# Fitting a minibinder to a transposase surface

How can a small protein cover nonpolar side chains without stranding the charged groups and backbone hydrogen-bonding sites beside them? That is the problem posed by this site on a transposase from Pseudomonadota, where strands, loops and helical segments place leucine, valine and phenylalanine close to arginine, glutamate and asparagine.

The target sequence, which may be a single domain of the protein: MGSTLHSLCAGAWDERQRRGRTWRGLARYAIDGSTLRTSDTPENRQHFGAQVYASGVVASYPQLRLLTLTALATHLVREAVFGEYGKSEMRYARDLLQAVPDHSLTVFDKGFLSADLLLQLQQAGTERHWLIPAKANSKWERLDPHPTDYRVRMKVSPQAREHNPTLPAYWEARAI

The starting design, a 63-residue minibinder: MIQIFHDGLPFFIFPRNKNSVLALVIVKDKKSLKEFQKRKDYYRKEIKKLFPNKKVSFLIAEK

Co-folded model of the target and the binder:
């Protein structure tokens, strides 16, 4: 079949492929964000906005945020969202959570370490796990003595609990 | 959203409204942009085969 005429729905193909490409029973994904520039047209400036520097100078091109849910076994993008630069990556990441399959491990950049986001991911389905690098200044309470694979308890900030009062005061994760 | 491929070029196809789709194309440089523009009508026709009753619009973005 010639490459010029191939069309593949990435979501359907990913589903067929992940059955043979799991790690410890989990399919692996990544959620990641990018900032992209678009052509400088009045329509794009109105829709996506342009960055305004501290000097008051407006950036020479509009920018958008793109967030992707990518299957790591195949490098195919299962789902994507994009929009104006002024909205945070965290907001776009929430829109991707329903597309994360059950029985999965999703890797995030350290900027996504949020109780609100990660507990929502866990609650959105069955066996939806995550892996995220700790921030340099992360604070946690160690809950057991294992040297390289232990549970930790982290405080949910008062600011986060004011925004979402259903969040617990503390939550647990594994440090490995 | 649907990611599709033609000639190894990925397209991210989003619904825009009931009569159109938006194809987001990410290019890495001006050379790739020029090559895309030369073949834009070809890509529109190929995408329209998948969405025959919808107008295809492009949004080109650069890393």
């Amino acid at each position: 079949m010639g490459s010029t005429l191939h069309s593949l729905c990435a979501g359907a193909w990913d589903e067929r492929q992940r059955r043979g490409r799991t790690w410890r029973g989990l399919a692996r994904y990544a959620i990641d964000g990018s900032t992209l520039r678009t052509s400088d047209t009045p329509e794009n400036r109105q829709h996506f906005g342009a960055q305004v520097y501290a000097s008051g100078v407006v950036a020479s091109y509009p920018q958008l945020r793109l967030l992707t849910l990518t299957a790591l076994a195949t490098h195919l993008v299962r789902e994507a969202v994009f929009g104006e630069y002024g909205k945070s990556e965290m907001r776009y990441a929430r829109d991707l959570l329903q597309a994360v399959p059950d029985h999965s491990l999703t890797v995030f950049d350290k900027g996504f370490l949020s109780a609100d986001l990660l507990l929502q991911l866990q609650q959105a389905g069955t066996e939806r796990h995550w892996l995220i690098p700790a921030k340099a200044n992360s604070k946690w309470e160690r809950l057991d003595p294992h040297p390289t694979d232990y549970r930790v308890r982290m405080k949910v900030s008062p600011q986060a609990r004011e925004h979402n009062p259903t969040l617990p005061a503390y939550w647990e994760a594994r440090a490995i | 959203m649907i990611q599709i491929f033609h000639d190894g070029l990925p397209f991210f196809i989003f619904p825009r409204n009931k009569n159109s789709v938006l194809a987001l194309v990410i290019v890495k440089d001006k050379k790739s942009l020029k090559e895309f523009q030369k073949r834009k009508d070809y890509y529109r026709k190929e995408i329209k085969k998948l969405f025959p009753n919808k107008k295809v619009s492009f949004l080109i973005a650069e890393k």

All structures and outcomes here are computed predictions, and none has been confirmed by experiment.

The starting binder meets the target mainly through four strands. Each variant adds its substitutions to the current lead, the best design up to that point. Substitutions are always in the binder, and target residues are identified as such.

## Q3L and L50S

What is the expected affinity change for the Q3L, L50S variant? A decrease, so the starting design remains the current lead.

Q3, on the first strand, rests against target V77 and forms a hydrogen bond with its backbone. A leucine side chain cannot make that bond, and L3 only grazes target H6, S7 and V77. Position 50, in the binder's helix, has no lasting target contact in either form. The looser contact at position 3 is a plausible cause, although L50S could act through the fold.

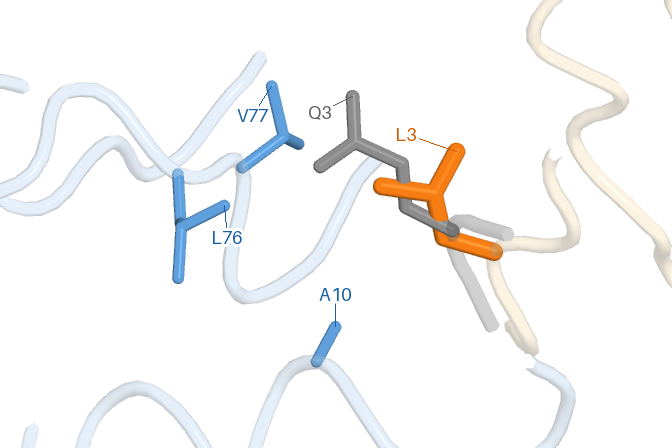
Q3L near target A10, L76 and V77, with the old side chain in gray, the new one in orange and target residues in blue. Only one of the repeated predictions is pictured each time, with dashes for its possible hydrogen bonds; the description keeps to bonds found in a majority of the models.

## P10H, F12V and A61V

Does the P10H, F12V, A61V variant outperform the current lead in predicted binding? No, it falls far short and is dropped.

In the lead, F12 on the second strand touches target V77, A61 on the fourth sits against target L36, and P10 makes no regular contact. The variant cannot be placed reliably on the target, so its contacts are unknown. Valine may be too short at position 12 or too bulky at 61.

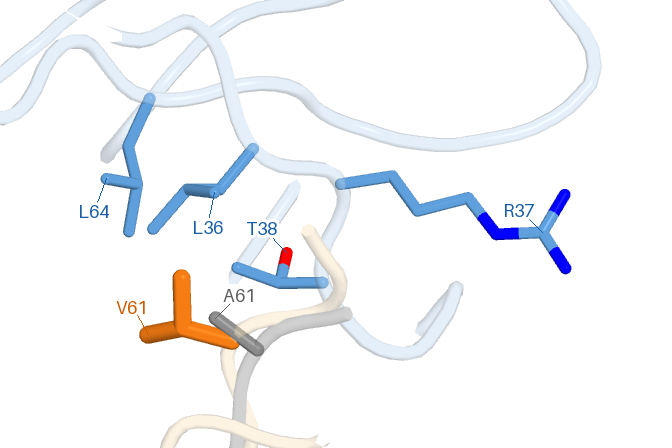
A61V laid onto the earlier design's pose, beside target L36, R37, T38 and L64.

## E46W, K49I and A61S

Is modelled binding up, down or flat after E46W, K49I and A61S? Sharply down, and the lead is unchanged.

In the lead's helix, E46 just brushes target L5, while K49 stays clear. With no trustworthy arrangement for the new complex, any explanation is tentative. Serine would bring a hydroxyl to the nonpolar contact between A61 and target L36, and replacing two helix charges with hydrophobic groups could unsettle the binder itself.

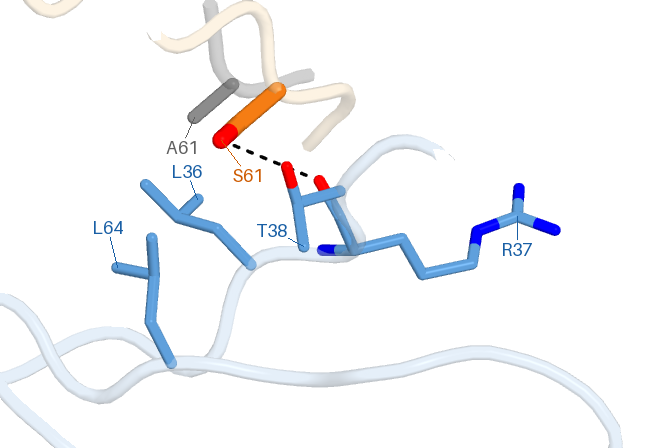
A61S with target L36, R37, T38 and L64.

## I2V and F12L

Would I2V and F12L disrupt binding to the target? No, they are predicted to enhance it, and this variant becomes the current lead.

Where F12 touches target V77, L12 reaches target L66 as well. On the first strand, V2 settles against target C9, whereas I2 has no consistent partner. Both side chains become smaller while staying hydrophobic, which may let the strands sit more comfortably. Either substitution could supply the gain.

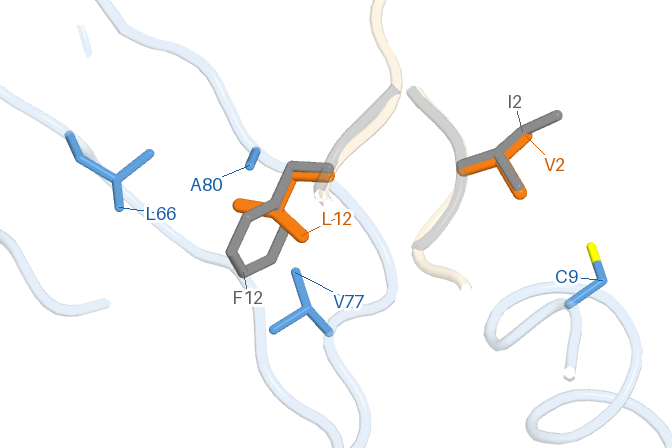
F12L and I2V with target C9, L66, V77 and A80.

## V2I and Q3I

Do V2I and Q3I improve complementarity at the interface? No, computed binding worsens, and neither is kept.

Restoring I2 trades the contact with target C9 for glancing ones with target S7 and L8. I3 still touches target A10 and V77, but loses glutamine's hydrogen bond to the latter, and its backbone pairs with target L8 instead of A10. Binder F5 gains a backbone bond to target H6 but leaves target L76, and L12 leaves target V77. The first strand seems to shift its pairing, at a cost that new contacts from binder L24 and E46 do not repay.

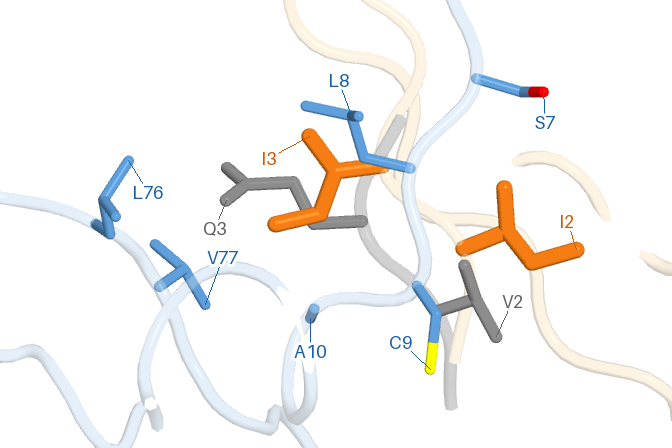
Q3I and V2I with target S7, L8, C9, A10, L76 and V77.

## L12N and I26F

Assume L12N and I26F are introduced. Is binding predicted to drop? Yes, steeply, so the lead stands.

In the lead, L12 covers target L66 and V77, and I26 on the third strand lies near target L36. No dependable bound structure emerges for the variant. Asparagine's polar amide would probably be a poor partner for these hydrocarbon side chains, and a rigid ring at position 26 may crowd the interface.

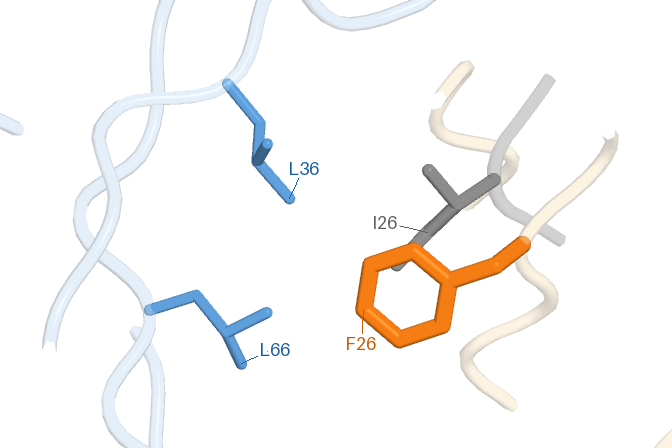
I26F beside target L36 and L66.

## F14L and L59I

What affinity change is expected from F14L with L59I? A large decrease, and both are discarded.

F14, on the second strand, lies against target A80 and F82. L59, on the fourth, nestles among target T38, F48, L64 and F82. Although both replacements are hydrophobic, the variant's position on the target becomes uncertain. Shape may therefore matter: F14L removes an aromatic ring, and L59I moves a branch closer to the backbone.

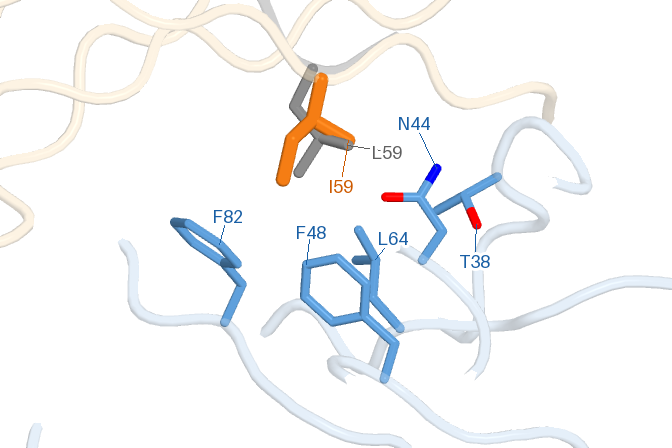
L59I among target T38, N44, F48, L64 and F82.

## M1H, F14V and K63Q

Is the M1H, F14V, K63Q variant predicted to outperform the current lead at binding? No, it underperforms by a wide margin and is set aside.

V14 keeps the contact with target F82 but no longer reaches target A80. At the N-terminus, H1 retains target E79 and A80 while exchanging target V77 for V81. Position 63 remains marginal. Binder L24 gains target F82, but Q3 loses its hydrogen bond to target V77, L12 leaves that valine, and F5 leaves target L76. The combined changes appear to loosen the first two strands' hold.

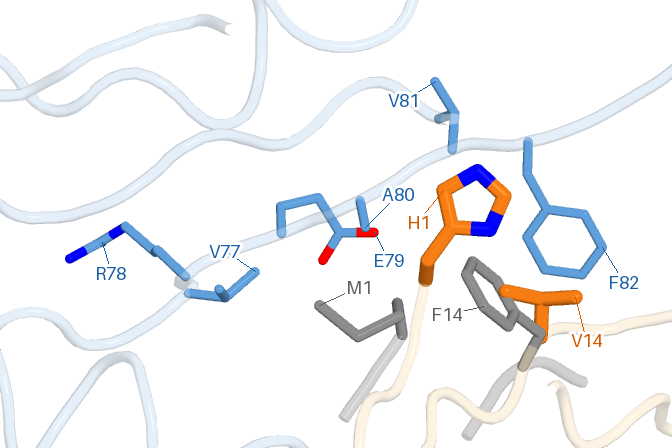
M1H and F14V along target residues V77 through F82.

## V2R, N53G and K63P

After V2R, N53G and K63P, is predicted binding up, down or flat? Up, and all three pass into the new lead.

The contacts do not readily explain this. R2 gives up valine's contact with target C9, loop position 53 stays unengaged, and P63 skims target T35 and L36 much as K63 skims target L36 and R37. Glycine permits unusual turns and proline restricts the backbone, so a conformational benefit is possible.

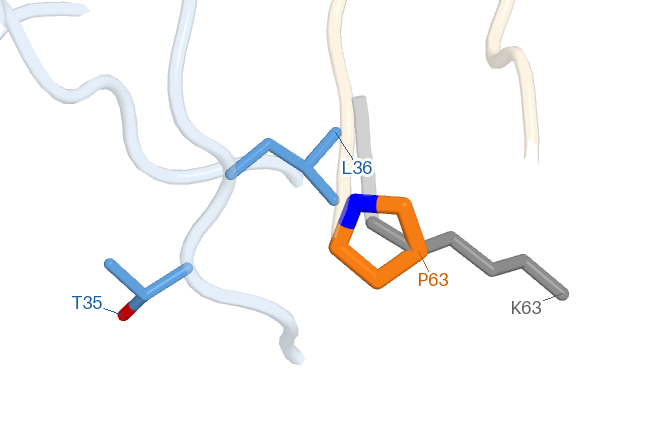
K63P next to target T35 and L36.

## F14M and A61L

Would F14M and A61L disrupt binding? Yes, the prediction is severe disruption, and the lead stays as it is.

The variant has no credible placement to compare with the lead's. Flexible methionine may not replace the flat ring of F14 against target A80 and F82, and leucine may overfill the space beside target L36. Valine, serine and leucine at position 61 have all accompanied large losses, though never as the sole substitution.

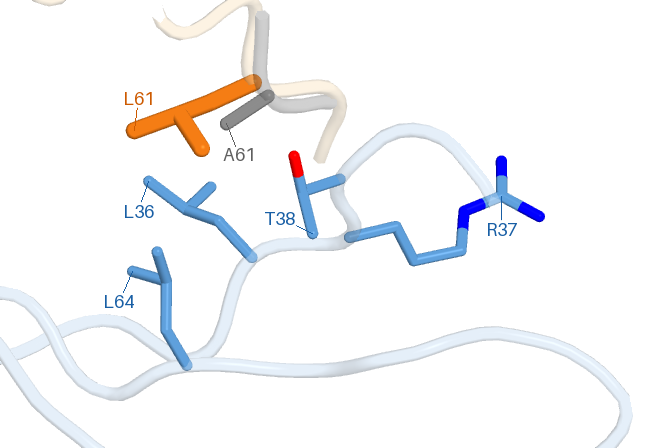
A61L with target L36, R37, T38 and L64.

## Q3I, L24F and I60N

Do Q3I, L24F and I60N make the interface more complementary? No, modelled binding is much worse, and none is retained.

In the lead, Q3 hydrogen-bonds to the backbone of target V77, L24 on the third strand meets target L66, and the backbone of I60 bonds to target T38. How the variant would dock is unresolved. Q3I removes an amide, L24F adds bulk, and I60N puts a poorer strand former in the fourth strand; any of these could contribute.

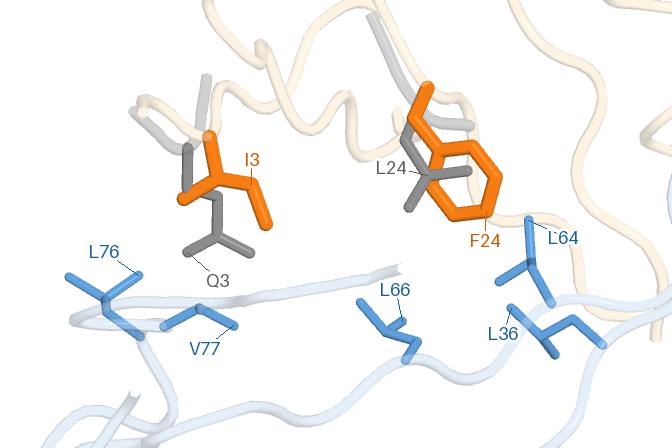
Q3I and L24F laid onto the earlier design's pose, with target L36, L64, L66, L76 and V77.

## L12F and D41S

Suppose L12F and D41S are introduced. Is binding predicted to drop? Yes, it is, so the lead keeps L12.

The restored F12 touches target V77 but lacks leucine's contact with target L66. Helix position 41 has no persistent target partner before or after. Reduced coverage of the nonpolar patch may explain the loss in this setting, but an indirect effect of D41S cannot be excluded.

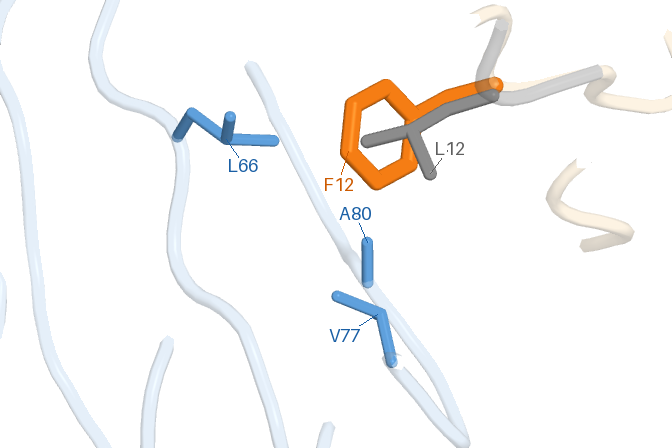
L12F facing target L66, V77 and A80.

## Q3P, L12F and F14W

How is affinity expected to change with Q3P, L12F and F14W? It decreases greatly, and the variant is rejected.

W14 preserves the contacts with target A80 and F82 and adds a hydrogen bond to that alanine's backbone. F12 keeps target V77 and exchanges target L66 for A80, while P63 closes on target L36. However, P3 touches target V77 without bonding to it, M1 loses target V77 and E79, and F5 loses target L76. Proline may distort the first strand, or the larger rings may displace it.

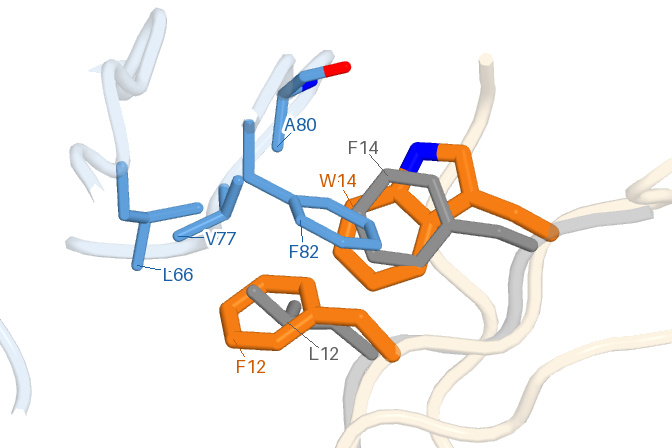
L12F and F14W with target L66, V77, A80 and F82.

## H6L and L12F

Does the H6L, L12F variant outperform the current lead in computed binding? Yes, and it takes over as the lead.

Here F12 keeps both target L66 and V77 and adds target A80. Binder L22, L24 and L33 gain contacts with target H47, F82 and T41, respectively. These gains apparently outweigh losing the Q3 hydrogen bond and the M1 contact with target V77, along with the F5 contact with target L76.

Binder position 6, on the first strand, makes no stable contact as histidine or leucine. Since L12F accompanies losses in other combinations, H6L may help indirectly by changing how the strands sit, but it is not tested alone.

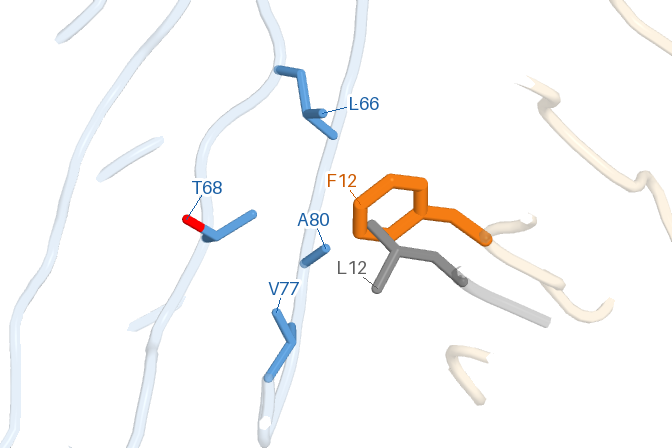
L12F with target L66, T68, V77 and A80.

## M1V and L59E

Does expected binding go up, go down or stay flat with M1V and L59E? It goes far down, so neither is adopted.

L59 sits among target H47, F48, L64 and F82. E59 abandons them for a hydrogen bond to target N44, probably because burying a carboxylate among mostly nonpolar groups is costly. V1 still touches target E79 and A80 but loses the backbone hydrogen bond that M1 makes to that glutamate. Binder L22, L24 and I26 also lose contacts, while F14 and E62 gain some.

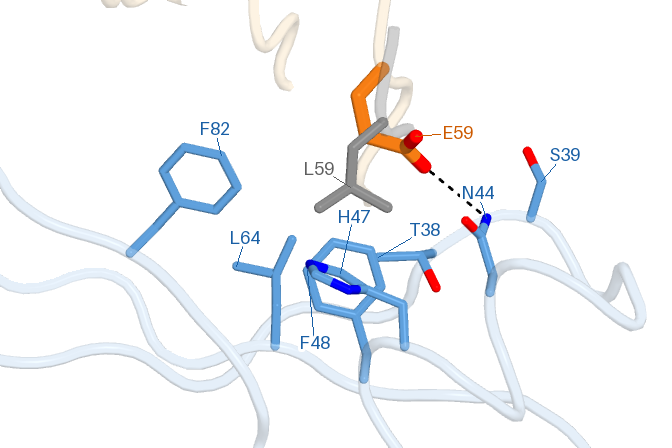
L59E among target T38, S39, N44, H47, F48, L64 and F82.

## P10Q, R16K and K34E

Would P10Q, R16K and K34E disrupt binding? No, predicted binding looks undisturbed, but without a gain the lead is retained.

On the second strand, R16 has only a faint contact with target H47, which K16 lacks. Positions 10 and 34 do not engage the target, which may be why even a charge reversal in the helix is tolerated. F12 gains target T68, while L59 loses target L64 and M1 loses its bond to target E79.

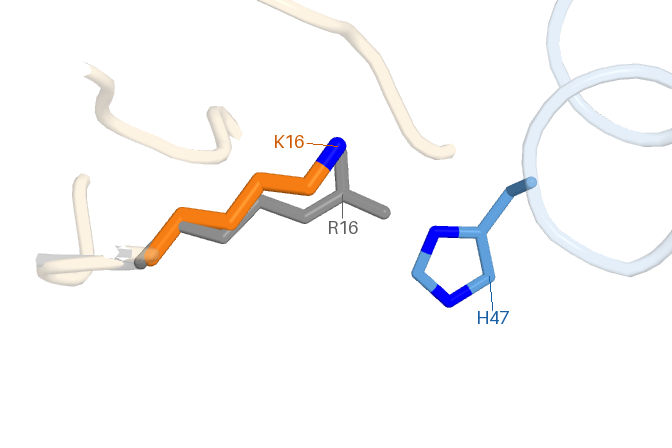
R16K near target H47.

## L9I and R16K

Do L9I and R16K improve complementarity with the target? No, modelled binding is essentially unchanged, and they are not carried forward.

Position 9, on the second strand, has no settled target contact with either isomer, and K16 again forgoes the light touch on target H47. F12 gains target T68 and E62 rests against target R37, while I26 leaves target L36 and M1 loses its bond to target E79. Conservative changes at the margins seem to matter little here.

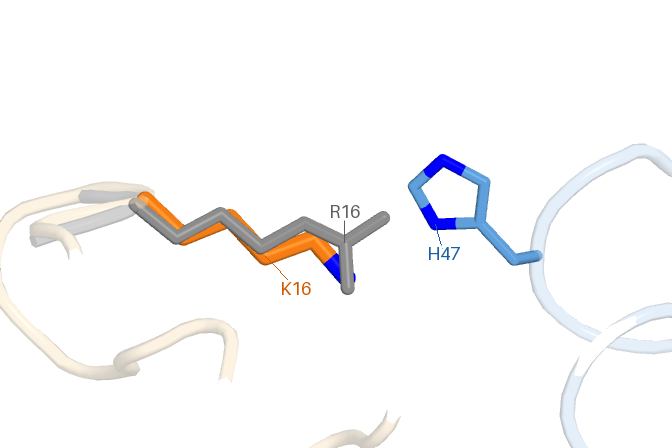
The R16K substitution and target H47.

## The resulting design

The best design overall is the lead established by H6L and L12F: MRQIFLDGLPFFIFPRNKNSVLALVIVKDKKSLKEFQKRKDYYRKEIKKLFPGKKVSFLIAEP

It differs from the start by I2R, H6L, N53G and K63P, with position 12 back to phenylalanine. Its interface is confidently modelled, and its predicted binding is far better than the starting design's. The net changes lie at or beyond the edge of the interface, suggesting that they work largely indirectly.

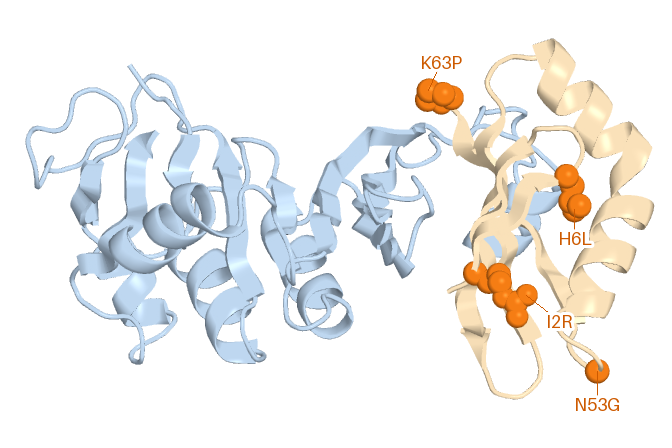
The whole final complex, with the target in pale blue, the binder in pale orange and side chains that differ from the start as orange spheres.

## What this target wants from a binder

The predictions favor a closely fitted hydrophobic face. Leucine at position 59 meets target H47, F48, L64 and F82, and phenylalanine at 14 covers target A80 and F82, supported by binder L22 and L24. Binder I26 and the small A61 meet target L36. Position 12 suits leucine or phenylalanine, depending on the surrounding sequence, and does best when it reaches both target L66 and V77. Methionine at 1 and glutamine at 3 are preferred along target V77 to A80.

Polar contacts border this face in the final model. Binder E62 forms a backbone hydrogen bond and a salt bridge with target R37, Q37 and K40 on the binder's helix engage target E43, and the backbone of I60 bonds to target N44.

The predictions disfavor variants with a charge or altered branching at 59, valine or asparagine at 12, larger side chains at 61, added rings at 24 or 26, or replacements for M1, Q3 or F14. Because every variant combines substitutions, these preferences are inferences rather than isolated effects.